# A nanobody against a helical face of a rubrerythrin domain

A phenylalanine, lying among aliphatic and charged side chains, marked the mostly helical site addressed by this nanobody (VHH). The target was a rubrerythrin diiron-binding domain-containing protein from Bacillaceae. All structures and binding outcomes here were computed, not measured.

Target sequence: MYYYYSRNQQQAVDELIKQMKGAIDGEYSAVKCYEKLARMAPNDQERERILEIRNDEIKHFTELVKLYSGIFGRDPKPELIEECPDEYELGLEAAIIDEQNTVDKYLTIADHAANTAVKQFFTRAAKDEQNHAVWFLYLWIKNK

Starting nanobody: EVQLVESGGGLVQAGGSLRLSCVASGIDVSVNAFAWYRQPPGNERDWVATIYIGGTDYADSVKGRFTVSRDNAKNTLYLQMNSLEPEDTATYYCWDIIDQIWGQGTLVTVSS

Backbone model:
Amino acid sequence: MYYYYSRNQQQAVDELIKQMKGAIDGEYSAVKCYEKLARMAPNDQERERILEIRNDEIKHFTELVKLYSGIFGRDPKPELIEECPDEYELGLEAAIIDEQNTVDKYLTIADHAANTAVKQFFTRAAKDEQNHAVWFLYLWIKNK
Amino acid sequence: EVQLVESGGGLVQAGGSLRLSCVASGIDVSVNAFAWYRQPPGNERDWVATIYIGGTDYADSVKGRFTVSRDNAKNTLYLQMNSLEPEDTATYYCWDIIDQIWGQGTLVTVSS
């Protein structure tokens, strides 16, 4: 009983560390990519929309780093995990796919989170990512 | 290397004003995102304000009294603090959100 309880707790902690680090790296990569994407936008309206989305990703990144450090007692080292396309339409398409995949990932983390702050963050962030995917799809359609 | 250096702190009477500066080196202020935090004596660091490309956010306790801005030509961030209250007494830090770099802090003391 005691051995299995301790091992299950360690497995859950290890999985959460991996999930939150992956989320931090994803947000970090998005922040870098969306700055590049905004520079490629064909007009100020699309540029401003992309920068608004980027500001949300920075808020996600900031809160994730805070949660990670508060839970695990150390600061994460963010890493770039994705390359950002050099062409605007390809960048929009990659952003749509990344945002959609992230919705599922964040909802899965939220569904399994025991920590209330983690659950609330990932639930809210998943909604933001879905909203971003719709905006990127709209921009992609406008440039077809 | 990335460095942030705060200045402009000091002693000010309640109701007064003070402008803090954060000079950045090794990074481009115009494309990054920054926050001001403060640490009251004996307490944790509290978020004060954030500045993005094209946007700002403020903690409720400072809205309408504090304004964050940047001067891209000087690679410098500012925190304008008006209508200061004794509860604003703290060490103020600028924070490079993306690079995860803190400045050394500047002390603000608001006397009654």
């Amino acid at each position: 009983m005691y051995y299995y309880y301790s091992r299950n707790q360690q497995q859950a902690v290890d999985e959460l560390i991996k999930q939150m680090k992956g989320a931090i790296d994803g947000e970090y990569s998005a922040v870098k990519c969306y700055e590049k994407l905004a520079r490629m936008a064909p007009n100020d309206q699309e540029r401003e929309r992309i920068l608004e989305i980027r500001n949300d990703e920075i808020k996600h990144f900031t809160e994730l780093v805070k949660l990670y450090s508060g839970i695990f007692g150390r600061d994460p080292k963010p890493e770039l995990i994705e390359e950002c396309p050099d062409e605007y339409e390809l960048g929009l398409e990659a952003a749509i796919i990344d945002e959609q995949n992230t919705v599922d990932k964040y909802l899965t983390i939220a569904d399994h989170a025991a920590n209330t702050a983690v659950k609330q963050f990932f639930t809210r962030a998943a909604k933001d990512e879905q909203n971003h995917a719709v905006w990127f799809l709209y921009l992609w359609i406008k440039n077809k | 290397e990335v460095q942030l250096v705060e200045s402009g702190g000091g002693l000010v009477q309640a109701g007064g004003s003070l402008r803090l500066s954060c000079v950045a080196s090794g990074i481009d202020v115009s494309v990054n995102a920054f926050a001001w935090y403060r640490q009251p004596p004996g307490n944790e660091r509290d978020w004060v304000a954030t500045i993005y490309i094209g946007g700002t956010d403020y903690a409720d306790s400072v809205k309408g009294r504090f304004t964050v801005s940047r001067d891209n030509a000087k690679n410098t961030l500012y925190l304008q603090m008006n209508s200061l209250e004794p509860e604003d007494t703290a060490t103020y830090y600028c924070w490079d959100i993306i690079d995860q770099i803190w400045g050394q802090g500047t002390l603000v003391t608001v006397s009654s």

Residues are numbered sequentially along each chain, not by an antibody scheme. Each design was built on the current lead, initially the starting nanobody, and compared with it.

## CDR2 beside target L51 and N55

Incorporating I53->P was predicted to reduce affinity. The binder's I53 had rested against target L51 and made a backbone hydrogen bond to target N55. The proline design could not be placed reliably, so its contacts were unknown. Proline restricts the backbone, which this version of the loop may not have accommodated.

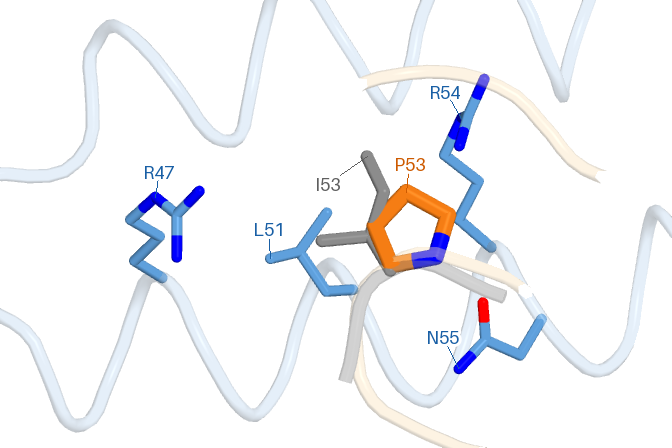
I53->P laid onto the earlier pose near target L51, R54 and N55, with the old side chain gray, the new one orange and target residues blue. These views use one predicted model apiece and draw its polar contacts as dashes; some don't hold up in repeat predictions, and the text doesn't count them.

As a result of I53->T, predicted affinity fell sharply, and the binding mode was again uncertain. Threonine keeps the branching of isoleucine but is smaller and more polar, so it plausibly offered target L51 too little nonpolar surface.

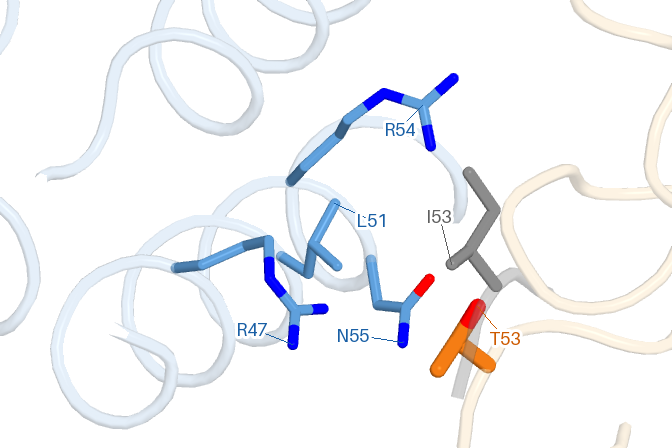
I53->T near target R47, L51, R54 and N55.

With I53->Q adopted, the target was expected to be held far more weakly. No dependable pose emerged. Glutamine has ample length, but its polar amide was probably a poor substitute for hydrocarbon beside a leucine. The current lead kept I53.

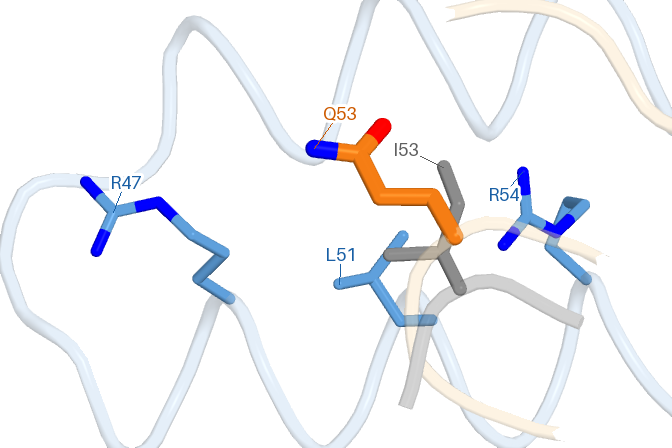
I53->Q near target R47, L51 and R54.

## CDR3 around target F61

Predicted binding after I97->P + I98->Q was far worse than that of the current lead. The binder's I97 had lain against target I58 and F61, and its I98 against target V31. The new design lacked a credible pose. Stiffening the loop or putting an amide on this hydrophobic patch could each have been responsible.

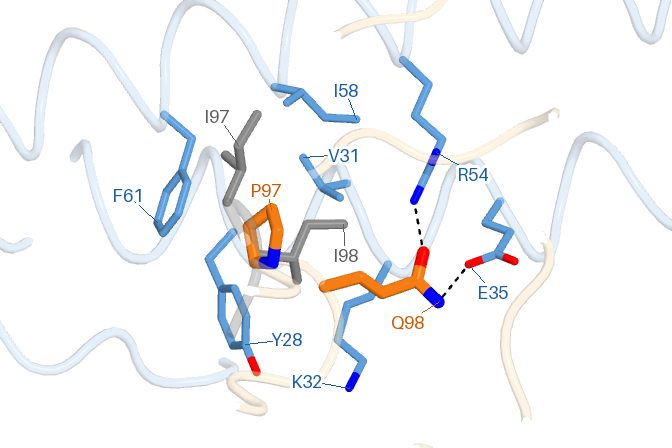
I97->P + I98->Q among target V31, I58, F61 and neighbouring residues.

When Q100->R was introduced, modelled binding improved, and this design became the current lead. Glutamine had leaned on target F61 and V65, whereas arginine reached a target loop, forming a salt bridge with D75 and lying against P78. Its length and charge seemed well matched to that acidic edge.

Elsewhere, binder N32 gained a hydrogen bond to target R54, binder I53 settled against target N55, and binder I98 met target F61. Binder A33 eased away from target I58, and binder Y52 from target N55.

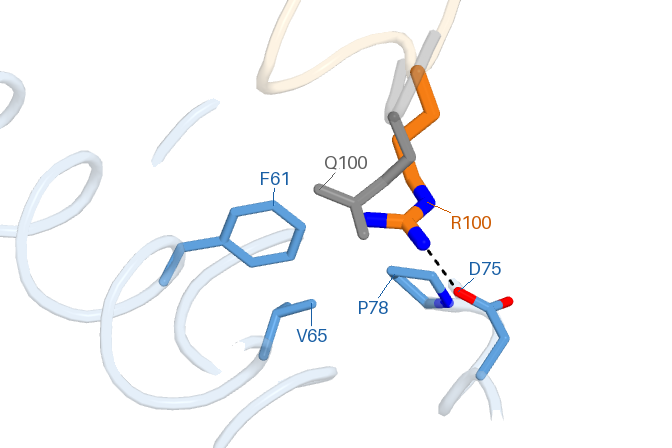
Q100->R with target F61, V65, D75 and P78.

## CDR1 and its neighbours around target R54 and I58

Incorporating N32->D was predicted to lower affinity. The binder's hydrogen bond to target R54 became a salt bridge, but the bridge between binder R100 and target D75 disappeared. The new charge pair apparently did not repay that loss, and N32 stayed.

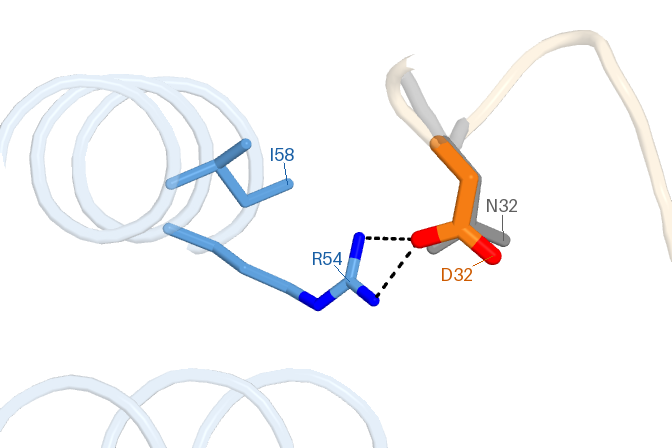
N32->D with target R54 and I58.

After Y52->I + I53->L, computed affinity held about level. The binder's Y52 had covered target I58 and K59, while isoleucine only grazed target N55 and K59. L53 kept the backbone hydrogen bond to target N55 but rested on target L51 instead of N55. Binder I97 also left target F61, and binder D28 came near the like-charged target E35. Gains and losses may have cancelled, and neither mutation was carried forward.

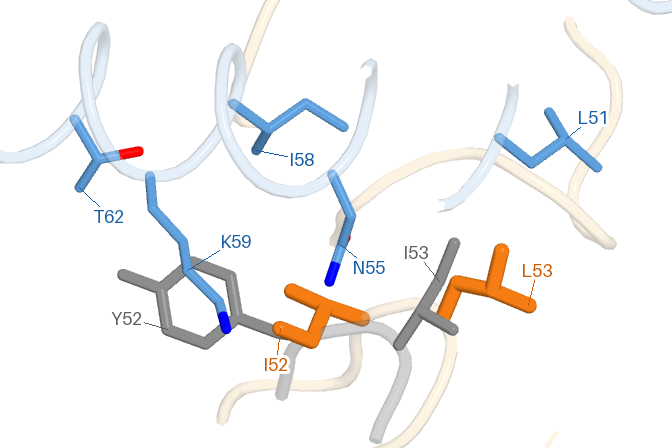
Y52->I + I53->L with target L51, N55, I58, K59 and T62.

With V31->I adopted in the binder, the target was expected to be held more tightly. Valine had touched target L51 and made a backbone hydrogen bond to target R54. Isoleucine preserved both and also reached target E35, suggesting that its extra carbon filled spare room without disturbing the backbone. This design became the current lead.

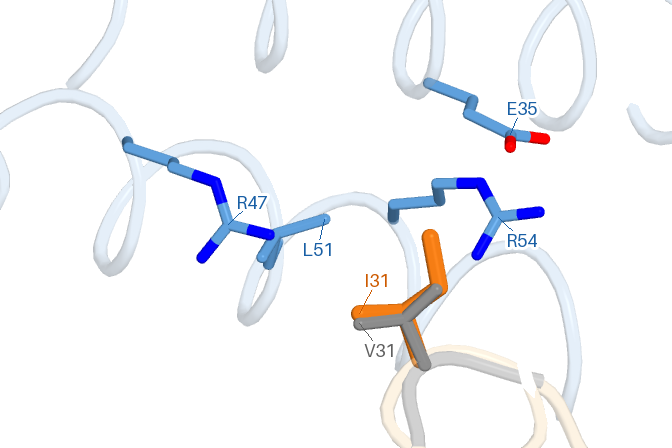
Binder V31->I with target E35, R47, L51 and R54.

Predicted binding after A33->S + D99->L was far worse than that of the current lead. Serine sat more closely against target I58 than alanine had, while leucine gave up the salt bridge from binder D99 to target K32 and scarcely reached that lysine. A hydroxyl against a hydrophobic residue and a lysine deprived of its polar partner were both plausible costs, but their shares could not be separated.

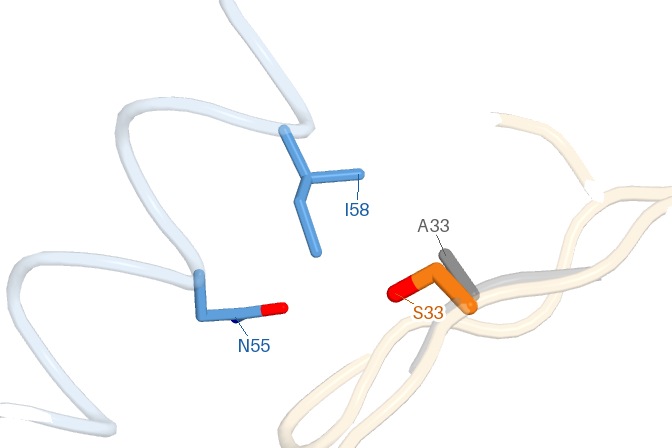
A33->S, from the design A33->S + D99->L, with target N55 and I58.

When N32->S was introduced, modelled binding weakened greatly. Asparagine had hydrogen bonded to target R54, but serine, probably too short, made no lasting contact with the target. Together with the aspartate result, this pointed to a preference for a neutral polar group with enough reach.

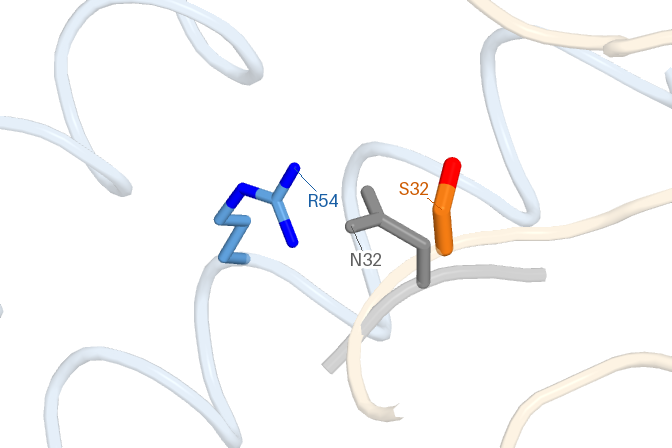
N32->S beside target R54.

## Charged and polar residues flanking the site

Incorporating D57->E was predicted to leave affinity essentially unchanged. The binder's D57 had no persistent partner on the target, and the longer glutamate formed a salt bridge with target K66. Exposed charge pairs often gain little over contact with water, which may have applied here. The mutation was not kept.

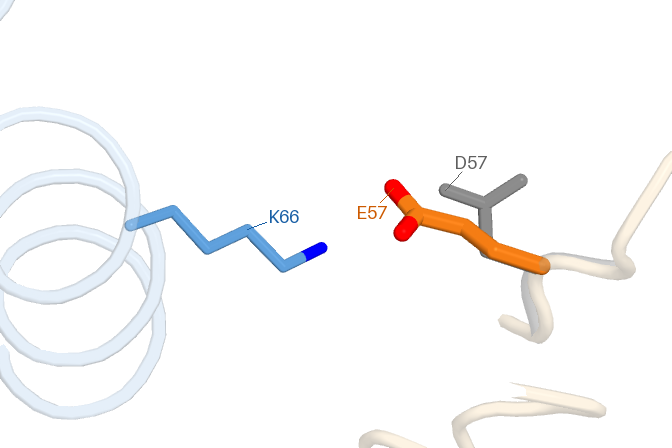
D57->E with target K66.

As a result of A33->R, predicted affinity dropped steeply. Alanine had only brushed target I58. Arginine formed a salt bridge with target E35 but also brought its positive charge close to target K32. Repulsion and added bulk probably outweighed both the bridge and the new contacts of binder Y52 with target N55 and binder I53 with target L51.

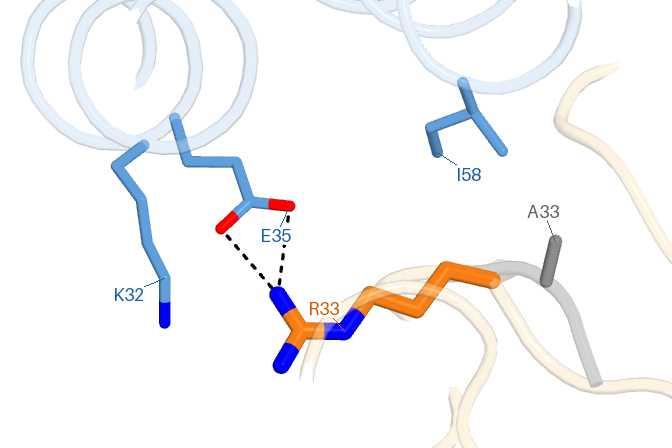
A33->R with target K32, E35 and I58.

With I31->Y + I97->V adopted, the target was expected to be held far more weakly. Tyrosine kept the contact with target E35 and the backbone bond to target R54, but traded target L51 for R39. Valine lost the snug fit of I97 against target F61 and only skimmed target I58, F61 and T62.

Binder D28 gained a salt bridge to target R39 and binder D99 a hydrogen bond to target Y28, yet binder I53 lost its hold on target N55 altogether. The pattern suggested a shifted binder, though neither mutation could be blamed alone.

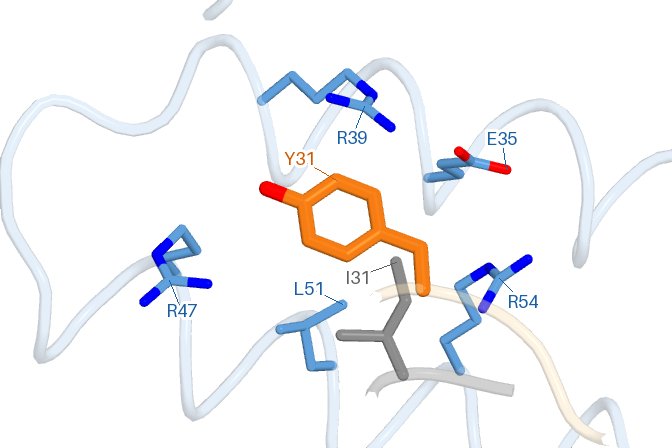
I31->Y, from the design I31->Y + I97->V, with target E35, R39, R47, L51 and R54.

## CDR2 along the helix from target E52 to T62

Predicted binding after I53->P + G54->K was better than that of the current lead, which this design replaced. Proline gave up the backbone hydrogen bond to target N55 but nestled against target N55 and I58. The binder's G54 had made no stable contact, whereas lysine formed a salt bridge with target E52.

Proline alone had fared worse in the starting nanobody. The lysine may have compensated for it, but the binder had also acquired I31 and R100 since then, so the gain could be credited only to the pair in this setting.

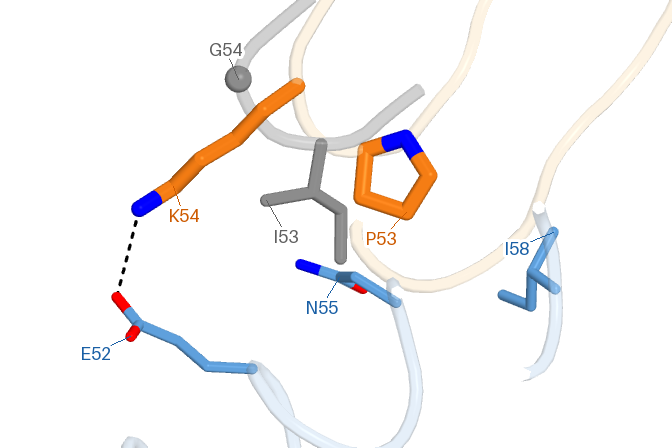
I53->P + G54->K with target E52, N55 and I58.

When Y52->F was introduced, modelled binding stayed about the same. Phenylalanine retained the contacts with target I58 and K59 and added target T62. The tyrosine hydroxyl therefore seemed to contribute little, and the current lead kept Y52.

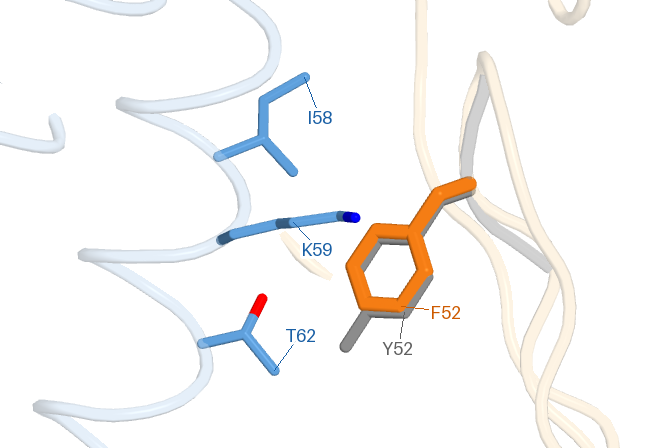
Y52->F with target I58, K59 and T62.

## CDR3 between target T62 and K32

Incorporating I97->M was predicted to make little difference to affinity. The flexible methionine lay against target T62 instead of F61, and binder D99 gained a hydrogen bond to target Y28. This looked like an even exchange of contacts, and I97 was retained.

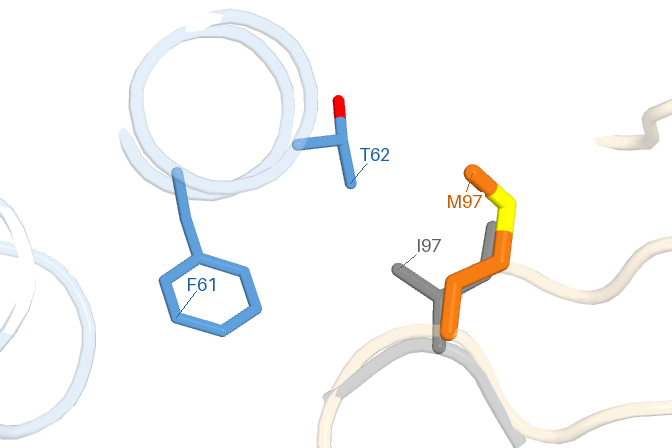
I97->M with target F61 and T62.

After D99->N, computed affinity held roughly steady. The salt bridge to target K32 became a hydrogen bond, suggesting that a polar partner could serve without a full charge. Binder Y52 also gained contact with target T62, and binder K54 added packing against target E52 and a backbone hydrogen bond to target K59. The mutation was not carried forward.

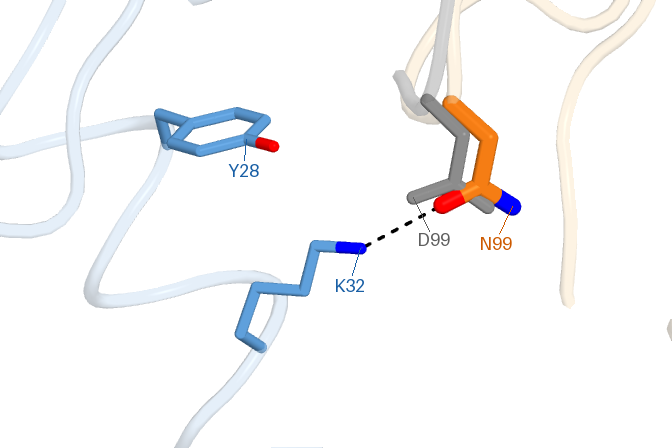
D99->N with target Y28 and K32.

## The interface as a whole

The best design carried V31->I + I53->P + G54->K + Q100->R. It was predicted to bind far better than the starting nanobody, and its interface was modelled with confidence.

Final nanobody: EVQLVESGGGLVQAGGSLRLSCVASGIDVSINAFAWYRQPPGNERDWVATIYPKGTDYADSVKGRFTVSRDNAKNTLYLQMNSLEPEDTATYYCWDIIDRIWGQGTLVTVSS

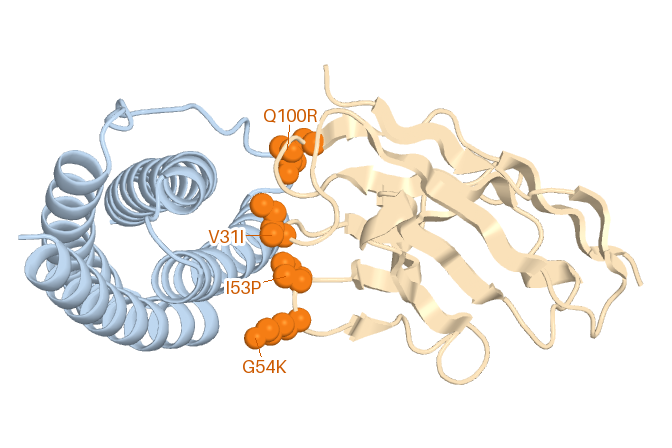
The final complex, with the target pale blue, the binder pale orange and side chains that differ from the start shown as orange spheres.

The predictions favored hydrophobic side chains over the centre of the site. Binder I98 covered target Y28, V31, I58 and F61, supported by isoleucine or methionine at binder 97. Tyrosine or phenylalanine at binder 52 suited target I58 and K59, and isoleucine at binder 31 fitted between target E35 and L51 while its backbone bonded to target R54.

Around that centre, they favored specific polar partners from the binder: N32 for target R54, aspartate or asparagine at 99 for target K32, and R100 for target D75 and P78. Binder P53 with K54 suited target N55, I58 and E52, although proline was favored only in that combination, with I31 and R100 present.

The predictions disfavored threonine or glutamine at binder 53, serine or aspartate at 32, and arginine in place of the small A33. They also disfavored the pairs I97->P + I98->Q, A33->S + D99->L and I31->Y + I97->V. A new salt bridge was no guarantee of better predicted binding, particularly when it came with a nearby like charge or the loss of an existing bridge.